# Designing a minibinder against a Bacteroidota stress responsive protein

The surface in question is mostly helical, with a few strand and loop residues at its edges. It belongs to a stress responsive protein from Bacteroidota, and it offers nonpolar side chains with charged and polar ones among them. The binder is a helical miniprotein of 94 residues. All structures here are computed, and every gain or loss in binding is a prediction that no measurement has checked.

Target sequence: MIKHVVMFKLITFESRAEKQKILLEIKTRLEKLPTLISEIKNFEVGINFFDSATASDMVLISDFETNDALNQYRIHPEHVKFVDFFSTYKADGTVVDYEY

Starting binder: GKELSKEALEGLKKLKKVLEKMYKEGGSNNDEAFEAAMNFMKRKMIENATEEQQEKIEEYLIKIAETDDEKELKRLAKEFKNYFIEVFHKELNV

In silico complex, binder last:
């Protein structure tokens, strides 16, 4: 099994309300992917609640059977459609992929 | 990074047809998502590939343009997708 963990930070927004709206839109779009992409086994999206200099804004925690399944997810048209939308808001990201 | 050659553009059209067929054979039927994915790939190849990566992309696309066998086209399309993931992993690691 593969665990795919991504933490990302959004661009700067003029208001907290606009940032929250975009965070919720991103979460909604991500949460649709498990119904569209069969390679996804588990899929959890979290929004950070405590601001700090080292905090990210969101986390994705997901499971795949194999590295090939994770690669099929990466290039899946529904995932790429999400990536295209997300690219306008993403400022930074880190990833850990591990076997368990 | 410069625009794709005429031969590579013909390979890209052929690649799109093969990828669309494989996508639908896999049980998916969302044309909007497929078109968005293809447009994303085109932008990354043109705007974000290094000179060395562009040369490799050109090689794949020209080979695809020269290939008529469907089994071989599907194999080349799969190899191209794997190379694309390798090159553009930062964008795709979400």
């Amino acid at each position: 099994m593969i665990k795919h963990v991504v933490m990302f930070k959004l661009i700067t927004f003029e208001s907290r309300a606009e940032k929250q709206k975009i965070l919720l839109e991103i979460k909604t779009r991500l949460e649709k992917l498990p119904t569209l992409i069969s390679e996804i086994k588990n899929f959890e999206v979290g929004i950070n609640f405590f601001d700090s200099a080292t905090a990210s804004d969101m986390v994705l925690i997901s499971d795949f059977e194999t590295n090939d399944a994770l690669n099929q997810y990466r290039i899946h048209p529904e995932h790429v459609k999400f990536v295209d939308f997300f690219s306008t808001y993403k400022a930074d990201g880190t990833v850990v992929d591990y076997e368990y | 990074g410069k625009e794709l050659s005429k031969e590579a553009l013909e390979g890209l059209k052929k690649l799109k047809k093969v990828l669309e067929k494989m996508y639908k054979e896999g049980g998916s039927n969302n044309d909007e998502a497929f078109e968005a994915a293809m447009n994303f790939m085109k932008r990354k190849m043109i705007e974000n590939a290094t000179e060395e990566q562009q040369e490799k992309i050109e090689e794949y696309l020209i080979k695809i343009a020269e290939t008529d066998d469907e089994k071989e086209l599907k194999r080349l399309a799969k190899e191209f997708k794997n190379y694309f993931i390798e090159v553009f992993h930062k964008e795709l690691n979400v």

At the outset, the binder's second helix lies along the target's Pro77, Glu78, Val80, Lys81, Val83 and Asp84. Its fourth helix covers the target's Asn71, Arg74 and Ile75, and its tail reaches Tyr73, His79, Phe82 and Phe86. Each candidate makes substitutions in the running best, initially this starting binder, and is compared with it.

1. With serine in place of the binder's Asn30, the candidate is predicted to bind more tightly. Asn30, in a loop, hydrogen-bonds to the target's Glu78, whereas the shorter serine hardly reaches it. That bond appears dispensable, though the contacts do not explain the gain. Ser30 enters the running best.

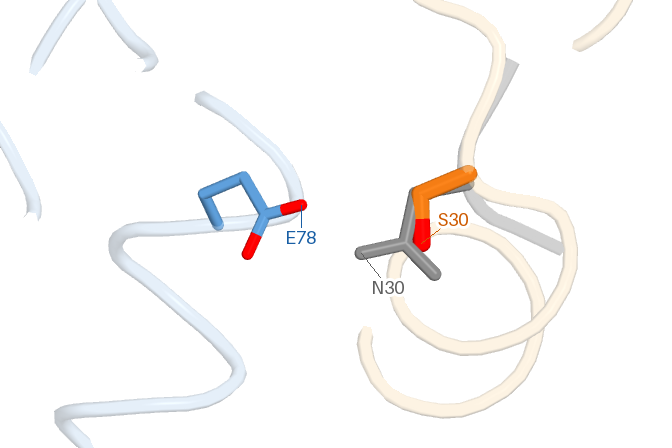
Serine in place of Asn30 near the target's Glu78, with the old side chain gray, the new one orange and target residues blue. Here and below, any dashes link polar atoms that lie close in one sampled model; the text follows the consensus of the predictions, so the two can differ.

2. Tryptophan in place of Phe40, on the binder's second helix, gives a better predicted binder. Both rings lie against the target's Val80, Val83 and Asp84, and the larger indole may cover this partly nonpolar patch more fully. The binder's Ala36 loses touch with the target's Lys81, but Trp40 is carried forward.

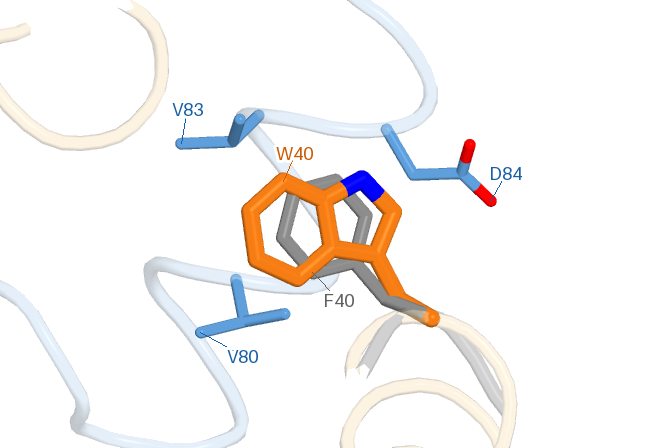
Tryptophan in place of Phe40, with the target's Val80, Val83 and Asp84.

3. This candidate puts leucine in place of Ser30, serine in place of Ala33 and glutamine in place of Glu91, and is predicted to bind far more weakly. Positions 30 and 91 only graze the target, before and after. Ser33 trades alanine's packing against the target's Pro77 and Glu78 for a hydrogen bond to Glu78. The binder also loses Glu32's salt bridge to the target's Lys81 and Phe84's contact with Ile75. No single substitution can be blamed.

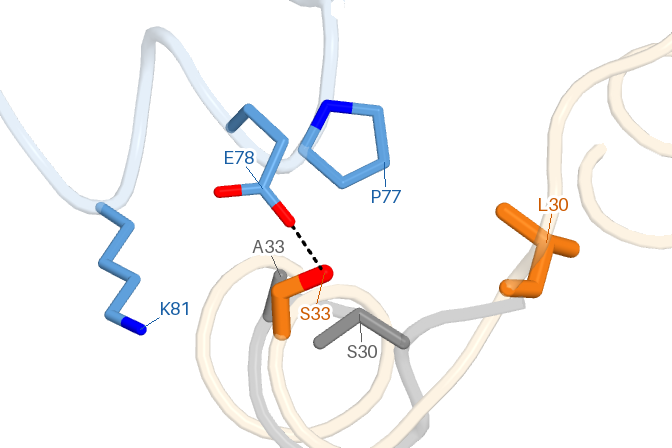
Serine in place of Ala33 and leucine in place of Ser30, with the target's Pro77, Glu78 and Lys81.

4. Leucine in place of the binder's Phe34 makes a poorer predicted binder. Either side chain merely brushes the target's Pro77, so the interface offers little explanation. The aromatic ring may help support the binder's own second helix.

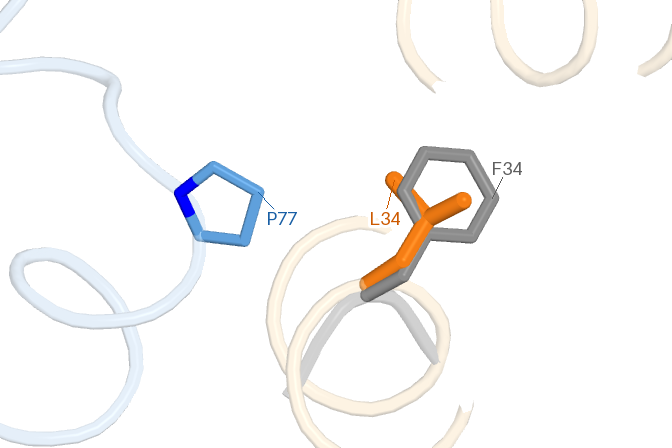
Leucine in place of Phe34 beside the target's Pro77.

5. Glutamine in place of Ala33, together with histidine in place of the binder's Lys90, is predicted to bind much more weakly. His90 keeps the backbone hydrogen bond to the target's own Lys90. Gln33 still touches the target's Glu78 but leaves Pro77, and the binder's Glu32 and Phe84 again lose their partners. This suggests crowding at position 33, although the histidine may contribute.

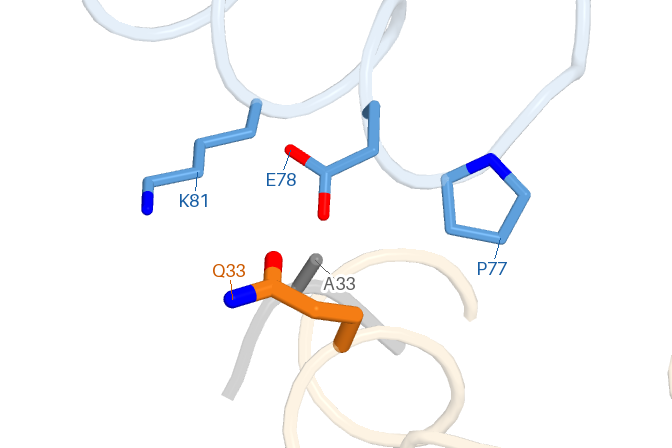
Glutamine in place of Ala33, with the target's Pro77, Glu78 and Lys81.

6. With methionine in place of Ile85, on the binder's fourth helix, the candidate is a poorer predicted binder. Isoleucine rests on the target's Asn71 and Ile75. Methionine keeps Asn71 but exchanges Ile75 for Arg74, and the backbone bond between the two Lys90 residues disappears. A flexible chain may fit here less snugly than a branched one.

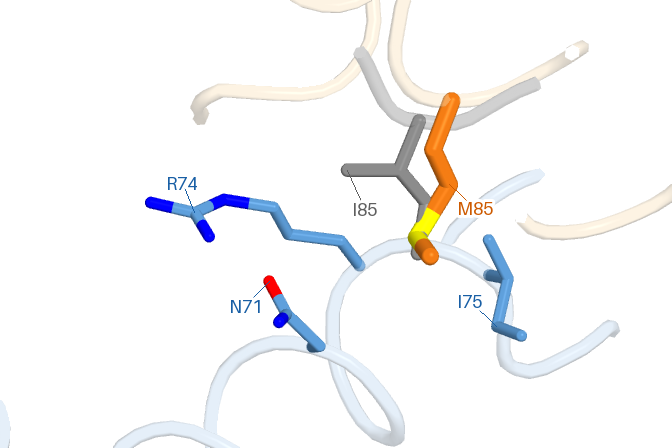
Methionine in place of Ile85, with the target's Asn71, Arg74 and Ile75.

7. Arginine in place of Ala33 is predicted to bind far more weakly. It forms a salt bridge with the target's Glu78, yet gives up Pro77, and the binder's Glu32 loses its bridge to the target's Lys81. Since this substitution stands alone, it is good evidence that complementary charge cannot make up for the close fit a methyl group allows.

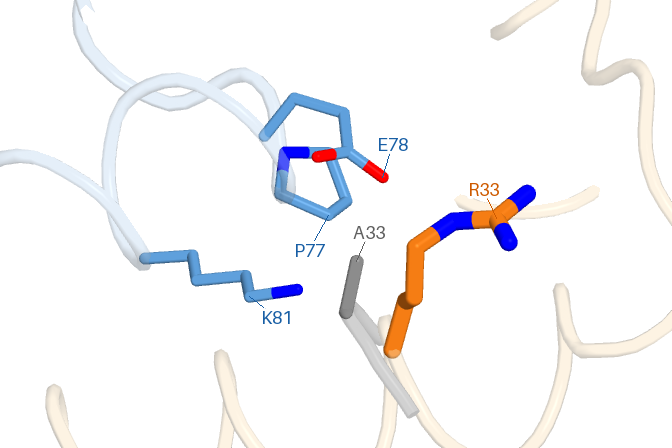
Arginine in place of Ala33, with the target's Pro77, Glu78 and Lys81.

8. Threonine in place of the binder's Ser28 leaves predicted binding about the same. This loop serine skims the target's Leu36 and His76, while threonine, with its extra methyl, settles against Leu36. The added contact seems to count for little, and the running best keeps serine.

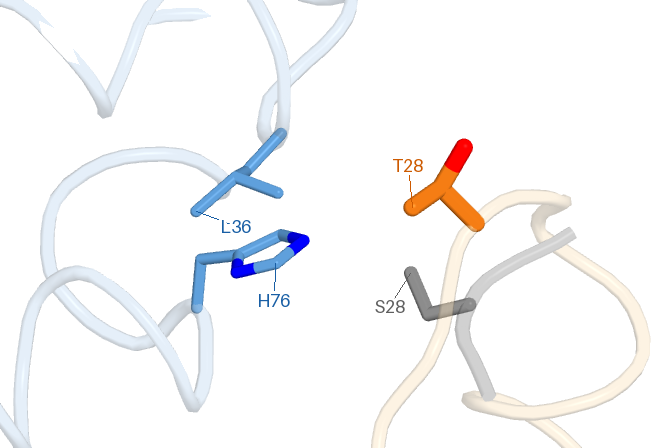
Threonine in place of Ser28, with the target's Leu36 and His76.

9. Tyrosines in place of Ala37, Glu91 and Val94 make a far poorer predicted binder. Tyr37 adds the target's Ile75 to alanine's contacts with Pro77 and Val80, and Tyr91 stays marginal. At the tail, Tyr94 keeps the backbone bonds to the target's Tyr73 and His79 and adds one to His4, but shifts from Phe82 toward Val83 and Lys90. Meanwhile the binder's Ala33 comes off Pro77 and Glu78. The combined bulk may prop the helix away from the surface.

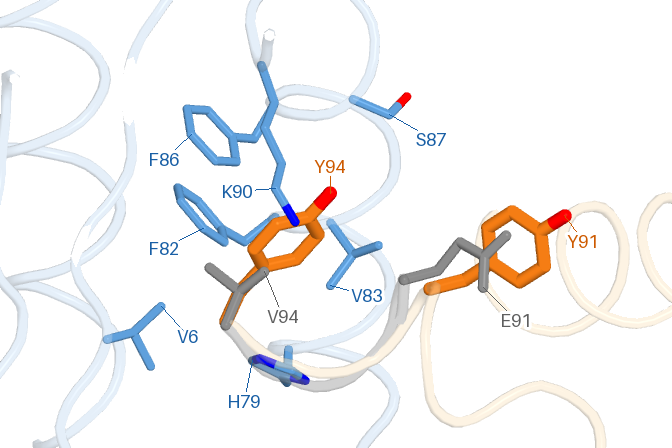
Tyrosines in place of Val94 and Glu91, with target residues including His79, Phe82, Val83 and Phe86.

10. The candidate with tyrosine in place of the binder's Lys81 is predicted to bind more weakly. The ring leans on the target's Ile75, as lysine does, but the binder's Phe84 loses that same partner, and Glu32's salt bridge breaks. A rigid ring may crowd a spot that a slender lysine can share.

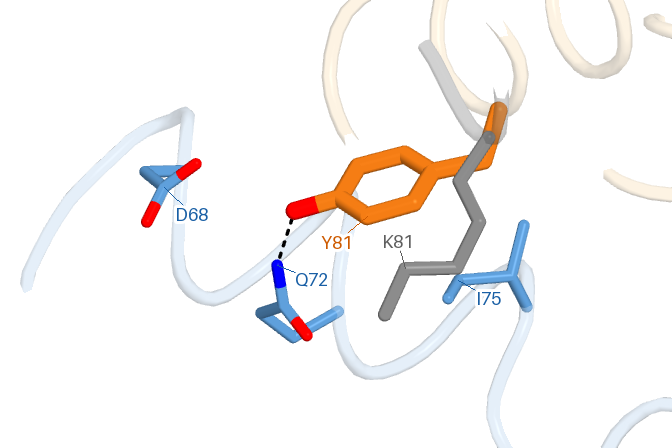
Tyrosine in place of the binder's Lys81, with the target's Asp68, Gln72 and Ile75.

11. Tyrosine in place of both Phe34 and Leu92 yields a much poorer predicted binder. In the running best, Phe34 lies at the edge of the target's Pro77 and Leu92 rests against Arg74. The candidate has no reliable modelled placement on the target, so its contacts cannot be read.

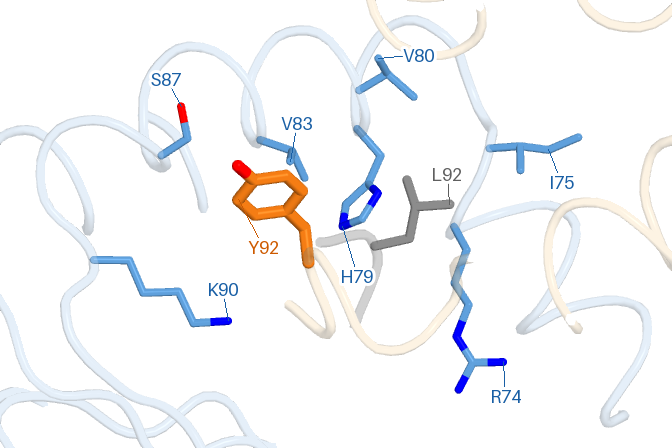
Tyrosine in place of Leu92, with target residues including Arg74, Ile75 and His79.

12. With arginine in place of Ala37, leucine in place of the binder's Phe84 and tyrosine in place of Glu91, the candidate is predicted to bind far more weakly. Ala37 normally sits on the target's Pro77 and Val80, and Phe84 on Ile75. A long charged chain could be hard to fit at position 37, but the modelled complex is too uncertain to show a cause.

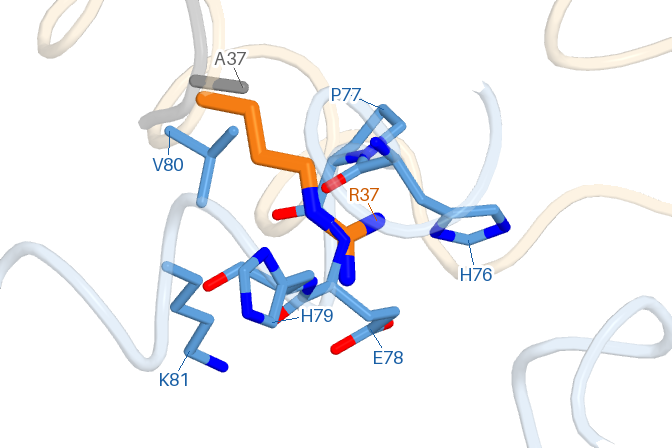
Arginine in place of Ala37, laid onto the earlier design's pose, with target residues including Pro77, Glu78 and Val80.

13. Proline in place of Ser28 and tyrosine in place of Ala36 give a candidate predicted to bind more tightly. Pro28 gives up serine's glancing contacts. Ala36 has no lasting partner in the running best, whereas Tyr36 lies against the target's Lys81 and Asp84 and hydrogen-bonds to Asp84. A ring with a polar tip suits such a charged rim, though proline could also help by stiffening the loop. Both join the running best.

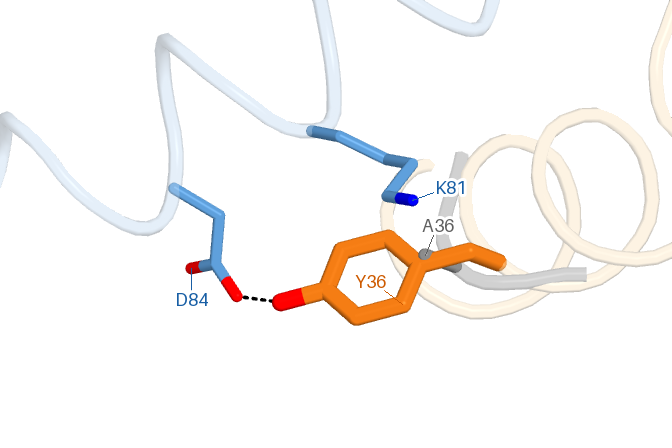
Tyrosine in place of Ala36, with the target's Lys81 and Asp84.

14. Tryptophan in place of Asn29, leucine in place of Ile85 and glutamine in place of Leu92 produce a far poorer predicted binder. Asn29 has no regular target contact, but Ile85 covers the target's Asn71, Arg74 and Ile75, and Leu92 also meets Arg74. Disturbing that nonpolar pair is a plausible cause, although no dependable binding arrangement emerges to check it against.

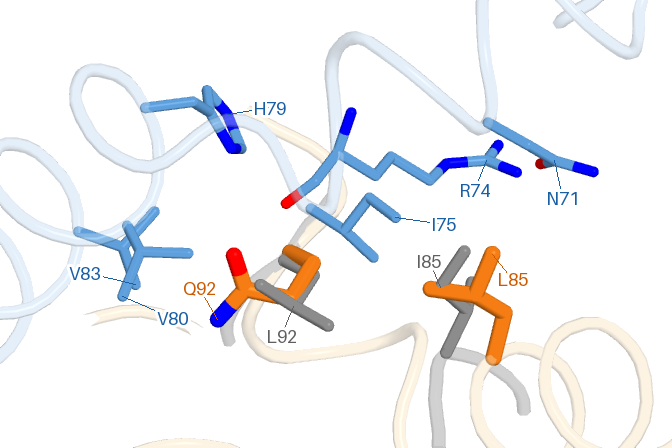
Glutamine in place of Leu92 and leucine in place of Ile85, with target residues including Asn71, Arg74 and Ile75.

15. Histidine in place of the binder's Arg43 makes essentially no difference to predicted binding. Arginine's salt bridge to the target's Asp84 vanishes, and histidine finds no stable partner. The bridge seems to add little, perhaps because Tyr36 already engages Asp84. Arg43 stays in the running best.

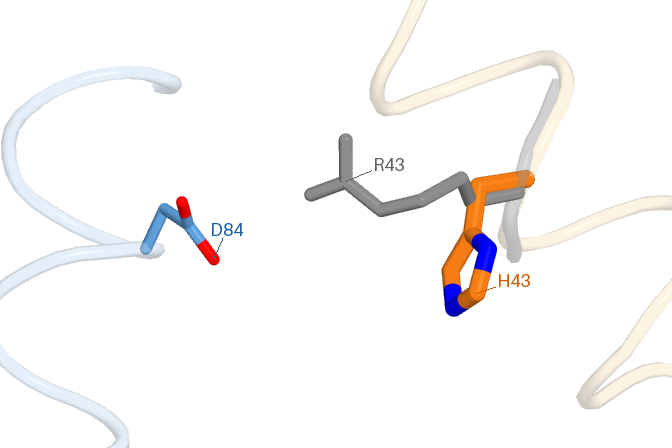
Histidine in place of Arg43 near the target's Asp84.

16. The candidate with arginine in place of Lys16 and valine in place of Ile85 is predicted to bind much more weakly. Position 16 holds no target contact either way. Valine, one carbon shorter than isoleucine, keeps the target's Arg74 but loses Asn71 and Ile75, while the binder's Ala33 slips off Glu78. As with methionine, losing Ile75 may matter, though valine's effect is not isolated.

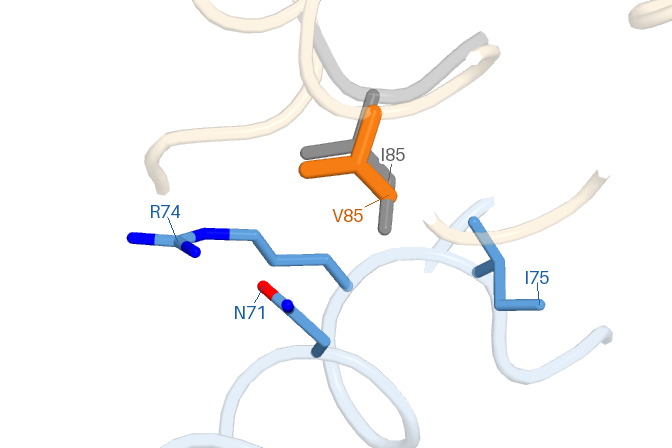
Valine in place of Ile85, with the target's Asn71, Arg74 and Ile75.

17. Tyrosine in place of Lys42, threonine in place of Ile46 and serine in place of Thr67 make a better predicted binder. None of these positions, two on the second helix and one in a loop, contacts the target consistently before or after. Any benefit may come through the binder's own fold. All three are kept.

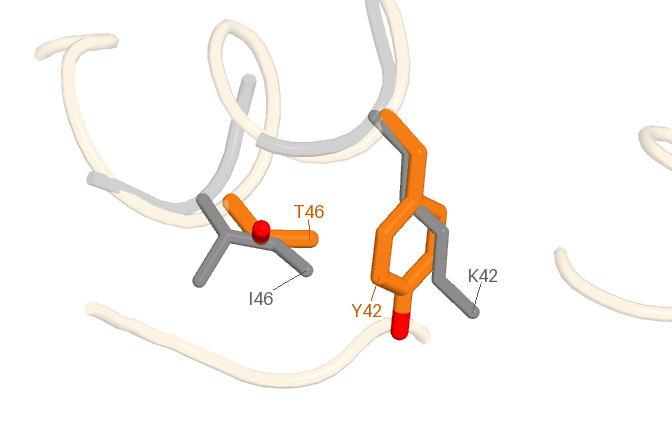
Tyrosine in place of Lys42 and threonine in place of Ile46, with no target residue close enough to be drawn.

That candidate is the best overall. It carries Pro28, Ser30, Tyr36, Trp40, Tyr42, Thr46 and Ser67, has a confidently modelled interface, and is predicted to bind far more tightly than the starting design.

Final binder: GKELSKEALEGLKKLKKVLEKMYKEGGPNSDEAFEYAMNWMYRKMTENATEEQQEKIEEYLIKIAESDDEKELKRLAKEFKNYFIEVFHKELNV

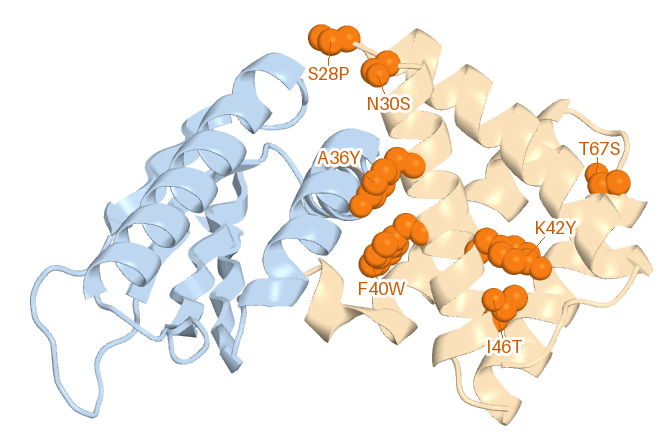
The whole final complex, with the target pale blue, the binder pale orange and side chains that differ from the start as orange spheres.

What does this target want from a binder? Along the second helix, the predictions favor small residues where the fit is close and large aromatics farther along. That means alanine at 33 and, less certainly, at 37 over the target's Pro77, tryptophan at 40 over Val80, and probably tyrosine at 36 beside Lys81 and Asp84. The binder's Glu32 pairs with the target's Lys81 in the final model, and several poorer predicted binders lose that bridge.

On the fourth helix, the predictions favor isoleucine at 85 and lysine over tyrosine at 81, with Phe84 left resting on the target's Ile75. The binder's Leu92 and Asn93 hold the target's Arg74, while Val94 tucks against Phe8, Phe82 and Phe86, though none of these three was changed alone.

The predictions argue against enlarging position 33, reshaping Ile85, swapping Phe34 for leucine or adding several bulky residues at once. They also give little reason to chase polar bonds to the target's Glu78, especially at the cost of close packing on Pro77.